Nanobody mutants against a CheC-like domain

The target is a CheC-like protein domain-containing protein from an unclassified member of the Elusimicrobiota.

Target sequence: MNPNSNETLENLAVSSLAQCLLRISRVSPGTWRVLGVKVSAGTVTDAVKQHDFKNSAAAVYFNLPDASPLAAIMLFDPKDMVCISKCFTGHSFPRGPAITPADEVMLTELGNIVLNALMNGFLNALKKCVLPAVPQMVEGDMRRLTGELGKIVNPNQGFRIITAALALQCDDSVAMSEVMALLPEKIALELELLQPPA

Starting nanobody, numbered sequentially along the chain: QVQLQESGGGLVQPGGSLRLSCIASGRTFGVFTMGWFRQVPGKERTFVSGILLNYGYKYYVNSVKGRFTISRDRAKNTVYLQMNSLKPEDTAVYYCAAYDADVRKYYWGQGTQVTVSS

Backbone model:
């Protein structure tokens, strides 16, 4: 048993995400909160499978280039766009079920805030130079999402996966989202060595 | 299999205060957050307040910010909701909730009635 293997990664993720969501909650109409964080191991497909694909997904994502790239992913259910828009901007407009160009701008902006907060939490702990990343967006089923993510990371590569479940609420509407950091095992081990257990 | 037991509800006049308590028991080691939801008849349960048990971060819906305070006693597996400056629109059944991060599931208490009226 390795009692320290995941605690440092969880603590870094909770610290960065909880503070980020409290700030968003102060400046937006929605209440944004972390429900839970867990650490696992697997491929990019294993990470994406954590989302409930009953209604496809919208993914906001980027990688940080390296010999072994890091990736960050945020998943939304397209049926929740009205709730997400109200939570983030205070407004929602009549729309059909499809993701609109305005939804894409909004989700990319939200992903830029949340995913960079998460990744900066890890990279700052390593004292690495933090370069801003601008997320990309794709909508589709698991196969399409896995295919697009396979262009930015090796689909057979194993990662340490830090997954946060988030809830956001405006009025009596609630939406859920998954936020994931995919860390190459070398980076995850480096982080664990820097912050031994208390 | 987490069991939750609420207490502390009741009838109070507008401007009054109540303190709700929720004790968690059973297999609680996966429980990452606890908090409170409320429900008016004919409507869905809505989030009121939550706390990350091991980290202490607190969340509140906008309508209760500044009036309600959530806290925890980790030794007793208990969370509290101090409700001050109560308004008639706070009238609801209040449910304690626990979120288990390992199975990604909410567990619920039986509910305690809070009634705010003249």
């Amino acid at each position: 048993m390795n009692p320290n293997s995941n605690e440092t990664l969880e603590n870094l993720a909770v610290s960065s995400l909880a503070q980020c969501l409290l700030r968003i909650s102060r400046v937006s109409p929605g209440t944004w909160r972390v429900l839970g964080v867990k650490v696992s191991a697997g491929t990019v497909t294993d990470a994406v499978k954590q989302h409930d694909f009953k209604n496809s997904a919208a993914a906001v994502y980027f990688n940080l280039p390296d010999a072994s790239p890091l990736a960050a992913i945020m998943l939304f259910d397209p049926k929740d766009m009205v709730c997400i828009s109200k939570c983030f901007t205070g407004h929602s407009f009549p729309r059909g079920p499809a993701i609109t160009p305005a939804d894409e701008v909004m989700l990319t902006e939200l992903g830029n805030i949340v995913l960079n907060a998460l990744m900066n939490g890890f990279l700052n702990a390593l004292k690495k130079c933090v370069l801003p990343a601008v997320p990309q967006m794709v909508e589709g089923d698991m196969r399409r999402l896995t295919g697009e993510l396979g262009k930015i990371v090796n689909p057979n590569q194993g990662f340490r996966i830090i997954t946060a479940a988030l809830a956001l609420q405006c009025d009596d509407s609630v939406a859920m989202s998954e936020v994931m950091a995919l860390l190459p095992e070398k980076i995850a081990l480096e982080l664990e060595l820097l912050q031994p257990p208390a | 299999q987490v069991q939750l037991q609420e207490s502390g509800g009741g009838l109070v006049q507008p401007g009054g205060s109540l303190r709700l308590s929720c004790i968690a028991s059973g297999r609680t080691f996966g429980v990452f957050t606890m908090g409170w939801f409320r429900q008016v008849p004919g409507k869905e349960r809505t989030f009121v307040s939550g706390i990350l048990l091991n980290y202490g971060y607190k969340y509140y819906v906008n309508s209760v910010k500044g009036r309600f305070t959530i806290s925890r006693d980790r030794a007793k597996n208990t969370v509290y909701l101090q409700m001050n400056s109560l308004k008639p629109e706070d009238t609801a059944v209040y449910y304690c909730a626990a979120y288990d991060a390992d199975v990604r599931k909410y567990y619920w208490g039986q509910g305690t009635q809070v009634t705010v009226s003249s």

Every structure and every effect on binding described here is computed by a structure prediction model scoring its own interfaces; nothing has been measured.

The first mutant is Y59V. In the starting design Y59, in CDR2, lies against the target's L22, W32 and R33, so the mutation swaps a large aromatic ring with a hydroxyl for a small, greasy side chain. The modelled interface deteriorates sharply, and the starting design remains the current lead. The model gives no trustworthy placement for V59, so there are no new contacts to read. A likely reason is that valine is too small to cover the surface the ring covered, and it has no polar group to offer in return.

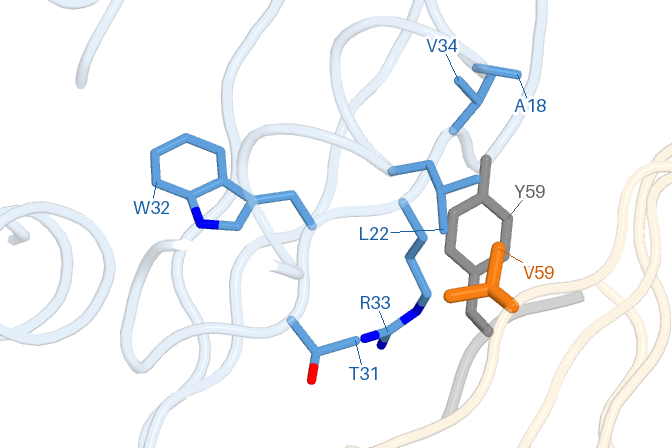
Close-up of Y59V, with the old side chain gray, the new one orange and target residues including L22, W32 and R33 in blue. Throughout, dashed lines are the polar contacts of just the one model drawn; the text goes by what most predictions agree on, which may be fewer bonds.

Next comes Y99S, in CDR3. Y99 rests on the target's L35, and serine keeps a hydroxyl while removing the whole ring. This mutant scores far below the current lead, which stays unchanged. Again the new side chain has no reliable predicted position. The loss probably reflects the missing aromatic surface, since serine has little to set against a leucine.

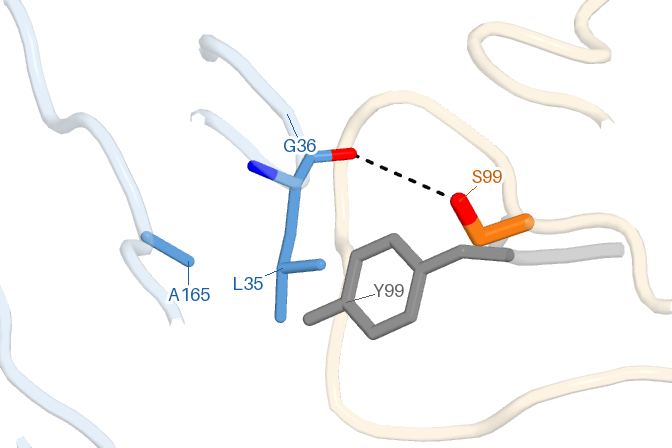
Close-up of Y99S, with the target's L35, G36 and A165 drawn.

D102E also falls in CDR3. D102 sits at the margin of the interface, only just within reach of the target's K38. The mutation keeps the negative charge and lengthens the side chain by one carbon. Predicted binding is stronger, and D102E is carried forward as the current lead. The contacts do not explain the gain: E102 still makes no more than a glancing approach to K38, while T33 loses its packing on L35 and R104 its salt bridge with E178. A longer acid near a lysine is sensible chemistry, but here that is only a tentative reason.

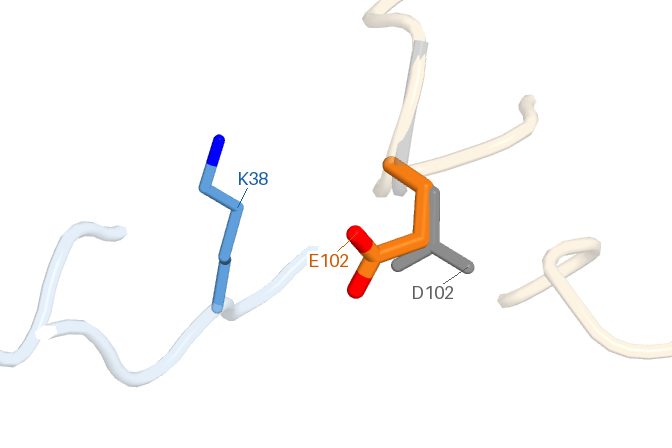
Close-up of D102E, with the target's K38 drawn.

Position 59 is now tested with a charge. In the current lead Y59 packs against L22 and R33 of the target, and Y59R replaces it with a long, positively charged side chain. The mutant is predicted to destabilize the complex by a wide margin, so the current lead, carrying D102E, stands. No dependable pose is available for R59. One plausible cause is repulsion, because the target's own R33 brings a positive charge to the same spot.

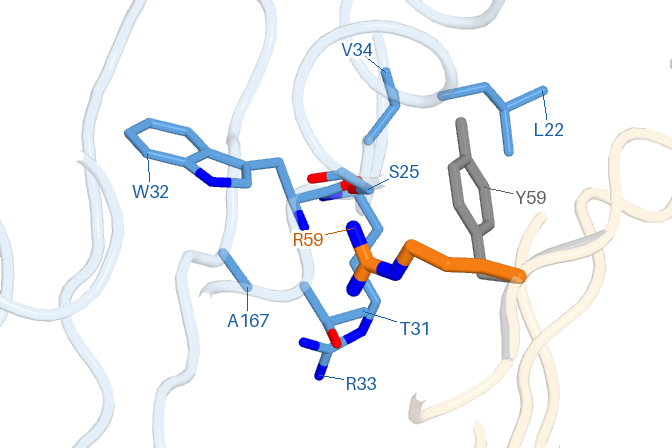
Close-up of Y59R, the variant laid onto the earlier design's pose, with target residues including L22, W32 and R33 drawn.

A101V enlarges a small CDR3 side chain. A101 touches G36 on the target, a residue with no side chain of its own to fill the space. The modelled interface improves, and A101V joins D102E in the current lead. V101 now packs on V37 as well as G36. Elsewhere, E102 forms a salt bridge with K38, and R104 regains its salt bridge with E178. The added nonpolar bulk probably covers this strand better, though the contacts that appear around it may matter just as much.

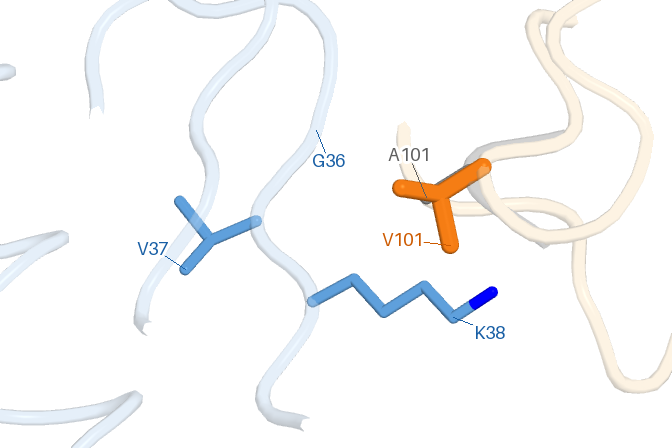
Close-up of A101V, with the target's G36, V37 and K38 drawn.

Y59Q returns to CDR2, where Y59 still packs on L22 and R33. Glutamine gives up the ring but brings an uncharged amide that can both donate and accept hydrogen bonds. The mutant scores above the current lead and replaces it, so the lead now carries D102E, A101V and Y59Q. The side chain of Q59 hydrogen-bonds to S25 and to the backbone of W32, and it packs on T31 and R33. Contact with L22 is gone. The new hydrogen bonds offer a reasonable explanation, and they are bonds that valine could not form. Glutamine also avoids placing a positive charge beside R33, as arginine did.

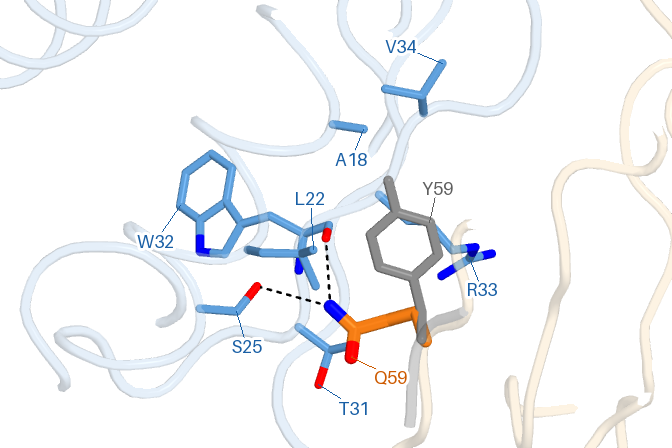
Close-up of Y59Q, with target residues including S25, T31, W32 and R33 drawn.

Y55F removes a single hydroxyl from CDR2. In the current lead Y55 hydrogen-bonds to E10 and N11 on the target and packs on E10, N11 and V14. Predicted binding is much weaker without that hydroxyl, and the mutation is not kept. F55 still packs on N11 and V14, but both hydrogen bonds vanish along with the contact to E10. F32 also leaves E10, and Q59 loses S25 and T31. Since phenylalanine keeps the ring, the lost hydroxyl is the likely root of the trouble.

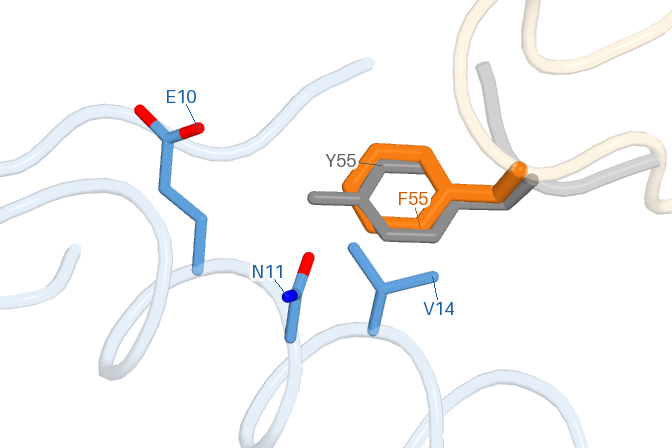
Close-up of Y55F, with the target's E10, N11 and V14 drawn.

R104D reverses a charge in CDR3. R104 forms a salt bridge with the target's E178, while its side chain hydrogen-bonds to the backbone of Q50 and packs on that residue. The modelled interface deteriorates heavily, and the current lead keeps its arginine. D104 turns to K38 and forms a salt bridge there, but E102 loses its own salt bridge and packing with the same lysine. The mutant therefore seems to exchange one acidic partner for another at K38 while leaving E178 facing a like charge.

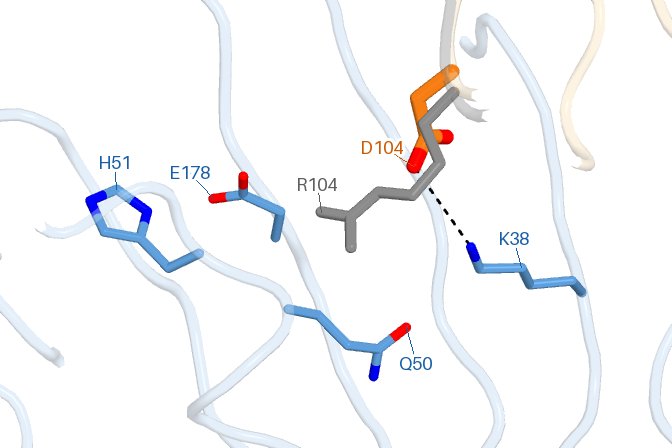
Close-up of R104D, with the target's K38, Q50, H51 and E178 drawn.

K58D makes another charge reversal, this time in CDR2. K58 lies at the edge of the contact area, with no more than a faint touch on L22 of the target. Predicted binding is essentially unchanged, so the mutation is not carried forward. D58 keeps the same marginal contact. This position probably sits too far from the target for its charge to count for much.

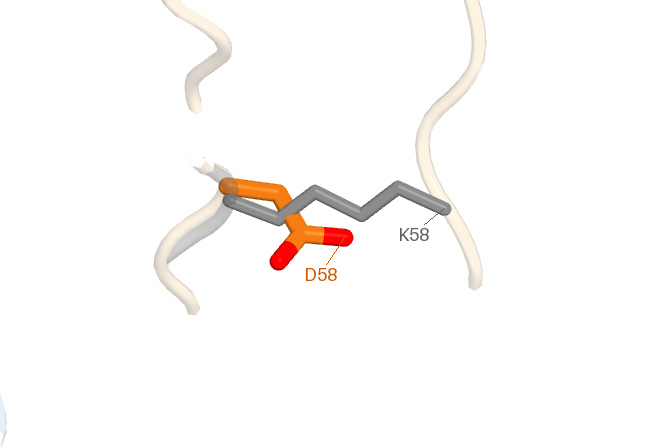
Close-up of K58D, where no target residue is close enough to be drawn.

V101A puts the original alanine back into the current lead. V101 packs on G36, V37 and K38, and the mutation trims away most of that nonpolar surface. The mutant scores far below the current lead, so valine stays. A101 reaches G36 alone. At a distance, Q59 loses its hydrogen bonds to S25 and the W32 backbone, together with its packing on T31. The smaller side chain plausibly leaves the strand less well covered, but the changes around Q59 mean that the local loss may not be the whole story.

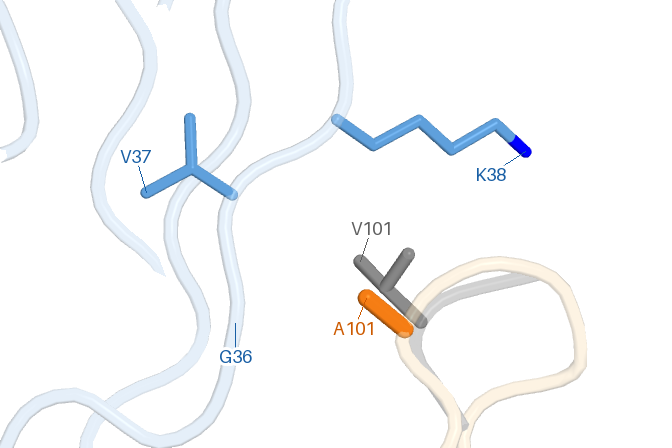
Close-up of V101A, with the target's G36, V37 and K38 drawn.

Y99H tests a smaller, more polar aromatic ring in CDR3. In the current lead Y99 packs on L35, G36 and A165 of the target. The mutant is predicted to destabilize the complex strongly, and Y99 is retained. The side chain of H99 gains a hydrogen bond to the backbone of L35 and still packs on that residue, but it drops G36 and A165. Q59 again loses S25, T31 and the W32 backbone. One new hydrogen bond apparently does not repay the tyrosine's broader nonpolar contact.

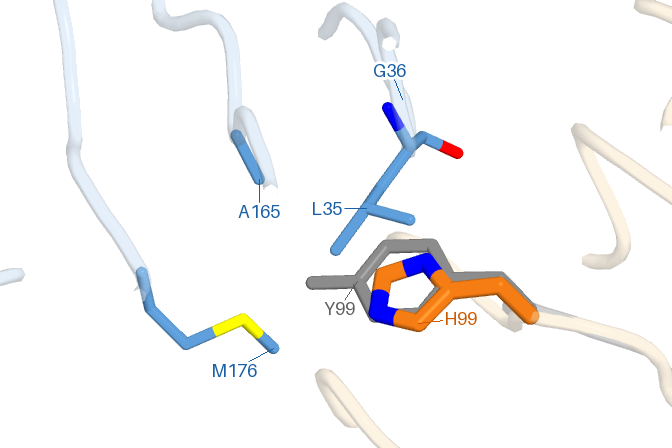
Close-up of Y99H, with the target's L35, G36, A165 and M176 drawn.

R104K keeps the positive charge at this CDR3 position but changes the group that carries it. As before, R104 pairs with E178, packs on Q50 and hydrogen-bonds through its side chain to the Q50 backbone. The mutant scores level with the current lead, which is left as it is. K104 retains the hydrogen bond to the Q50 backbone, while the salt bridge and the packing are no longer seen. Keeping a positive charge near E178 may be enough here, even without a defined salt bridge, whereas the acidic replacement fared badly.

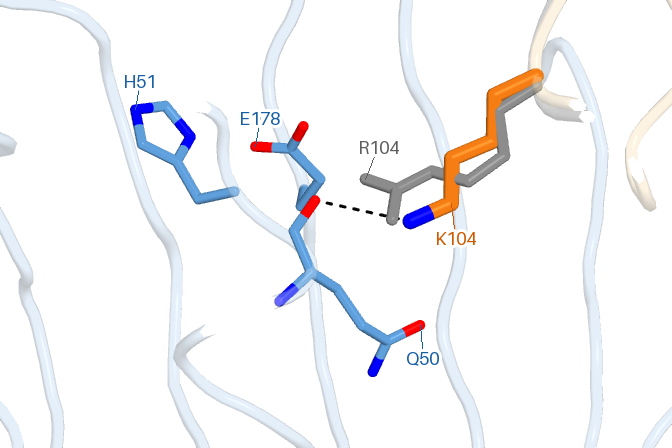
Close-up of R104K, with the target's Q50, H51 and E178 drawn.

V101S places a small polar side chain where V101 packs on G36, V37 and K38. The modelled interface becomes far worse, and V101 stays in the current lead. S101 contacts G36 but neither V37 nor K38, and Q59 loses the same set of contacts as it did with alanine. Serine is about as small as alanine and adds a hydroxyl for which the model shows no partner, so lost nonpolar coverage is again the simplest inference.

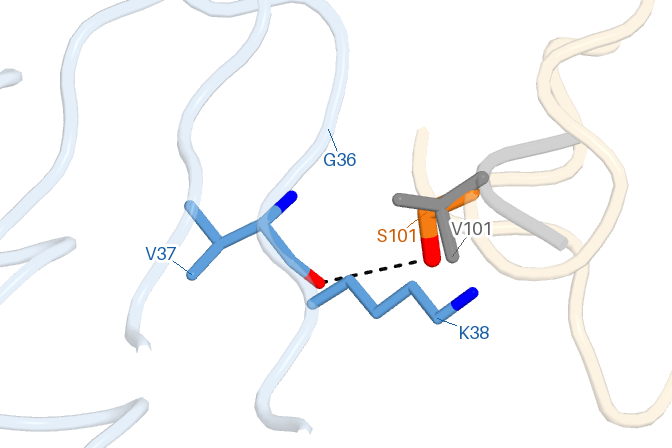
Close-up of V101S, with the target's G36, V37 and K38 drawn.

F32K moves to CDR1, where F32 packs on E10, V14, G36 and V37 of the target. Lysine exchanges the flat aromatic ring for a flexible charged chain. Predicted binding is weaker, and the mutation is dropped. K32 touches only G36, and no salt bridge with E10 appears. T33, L52 and Y99 each pick up a packing contact, but Y55 leaves E10, and E102 loses both its salt bridge and its packing with K38. The missing aromatic surface is the likeliest reason.

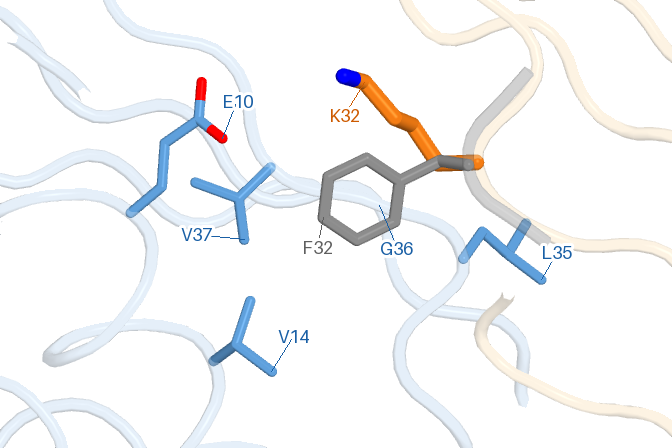
Close-up of F32K, with the target's E10, V14, L35, G36 and V37 drawn.

Y57W enlarges an aromatic side chain in CDR2. Y57 packs on V14, S15 and A18, along one of the target's helices. The mutant scores below the current lead, and Y57 is kept. W57 shifts its contacts to A18, Q19 and L22, giving up V14 and S15, while E102 no longer packs on K38. The bulkier ring system may simply fit this patch less well, since the count of nearby partners barely changes.

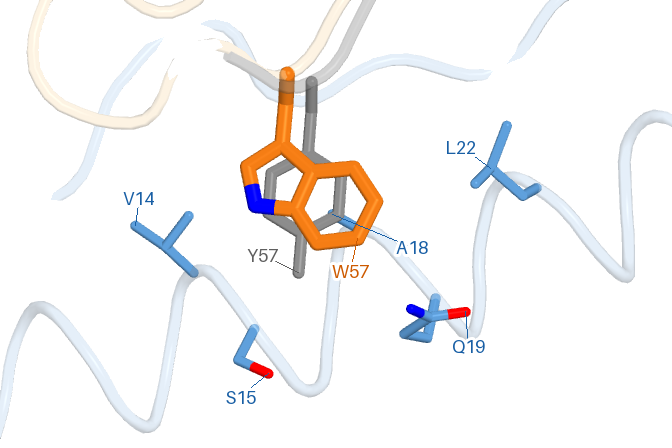
Close-up of Y57W, with the target's V14, S15, A18, Q19 and L22 drawn.

V101Y takes the same CDR3 position in the direction of size, replacing a side chain that packs on G36, V37 and K38 with a large aromatic one. The modelled interface deteriorates severely, and the current lead is unchanged. Y101 keeps all three contacts and adds T163 and A165, while N62 gains a hydrogen bond to the backbone of P29. Against that, R104 comes close to K38, which has the same charge, T33 loses its hydrogen bond to the L35 backbone, and F32 and Y55 both leave E10. Tyrosine is perhaps too bulky here, disturbing its neighbours more than its own contacts repay.

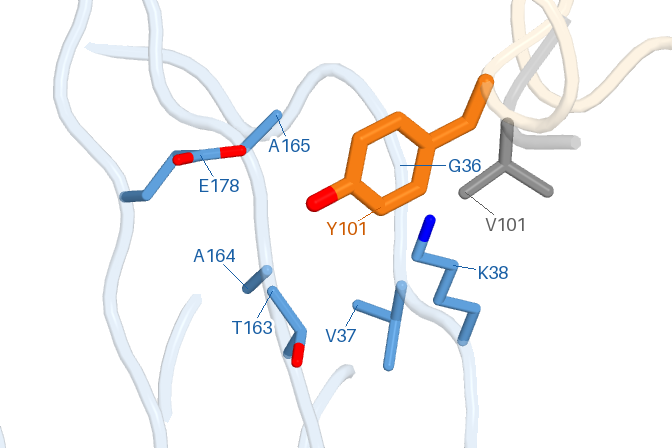
Close-up of V101Y, with target residues including G36, V37, K38, T163 and A165 drawn.

The overall best design is therefore the one carrying Y59Q, A101V and D102E, and it scores far above the starting nanobody in the predictions.

Final nanobody: QVQLQESGGGLVQPGGSLRLSCIASGRTFGVFTMGWFRQVPGKERTFVSGILLNYGYKQYVNSVKGRFTISRDRAKNTVYLQMNSLKPEDTAVYYCAAYDVEVRKYYWGQGTQVTVSS

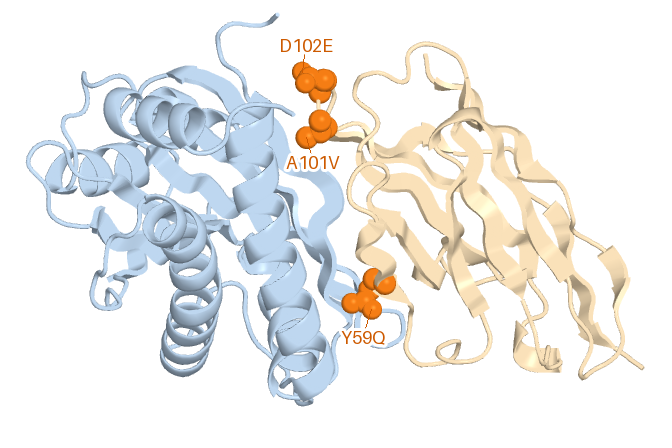
The whole final complex, with the target pale blue, the binder pale orange and the side chains that differ from the start shown as orange spheres.

Taken together, the predictions favor a binder that covers the target's helix around E10 to L22 and the strand around T31 to K38 with well-sized, mostly uncharged side chains. On the helix, position 55 wants a tyrosine, whose hydroxyl serves E10 and N11; position 57 favors tyrosine over tryptophan; and position 32 favors an aromatic ring over lysine. Beside S25, W32 and R33, position 59 does best with an uncharged side chain that can hydrogen-bond, so a short greasy residue or a positive charge is best avoided. Along the strand, position 99 needs the full tyrosine, and position 101 a nonpolar side chain of middling size: alanine and serine appear too small, tyrosine too large.

Charge matters at the edges. Position 102 favors glutamate near K38, though its benefit appeared before any clear salt bridge did. Position 104 wants a positive charge near E178, with arginine and lysine about equal and aspartate to be avoided. Position 58 seems indifferent to charge. F47 and Y106 also contact the strand, but no mutation tests them, so their importance remains open.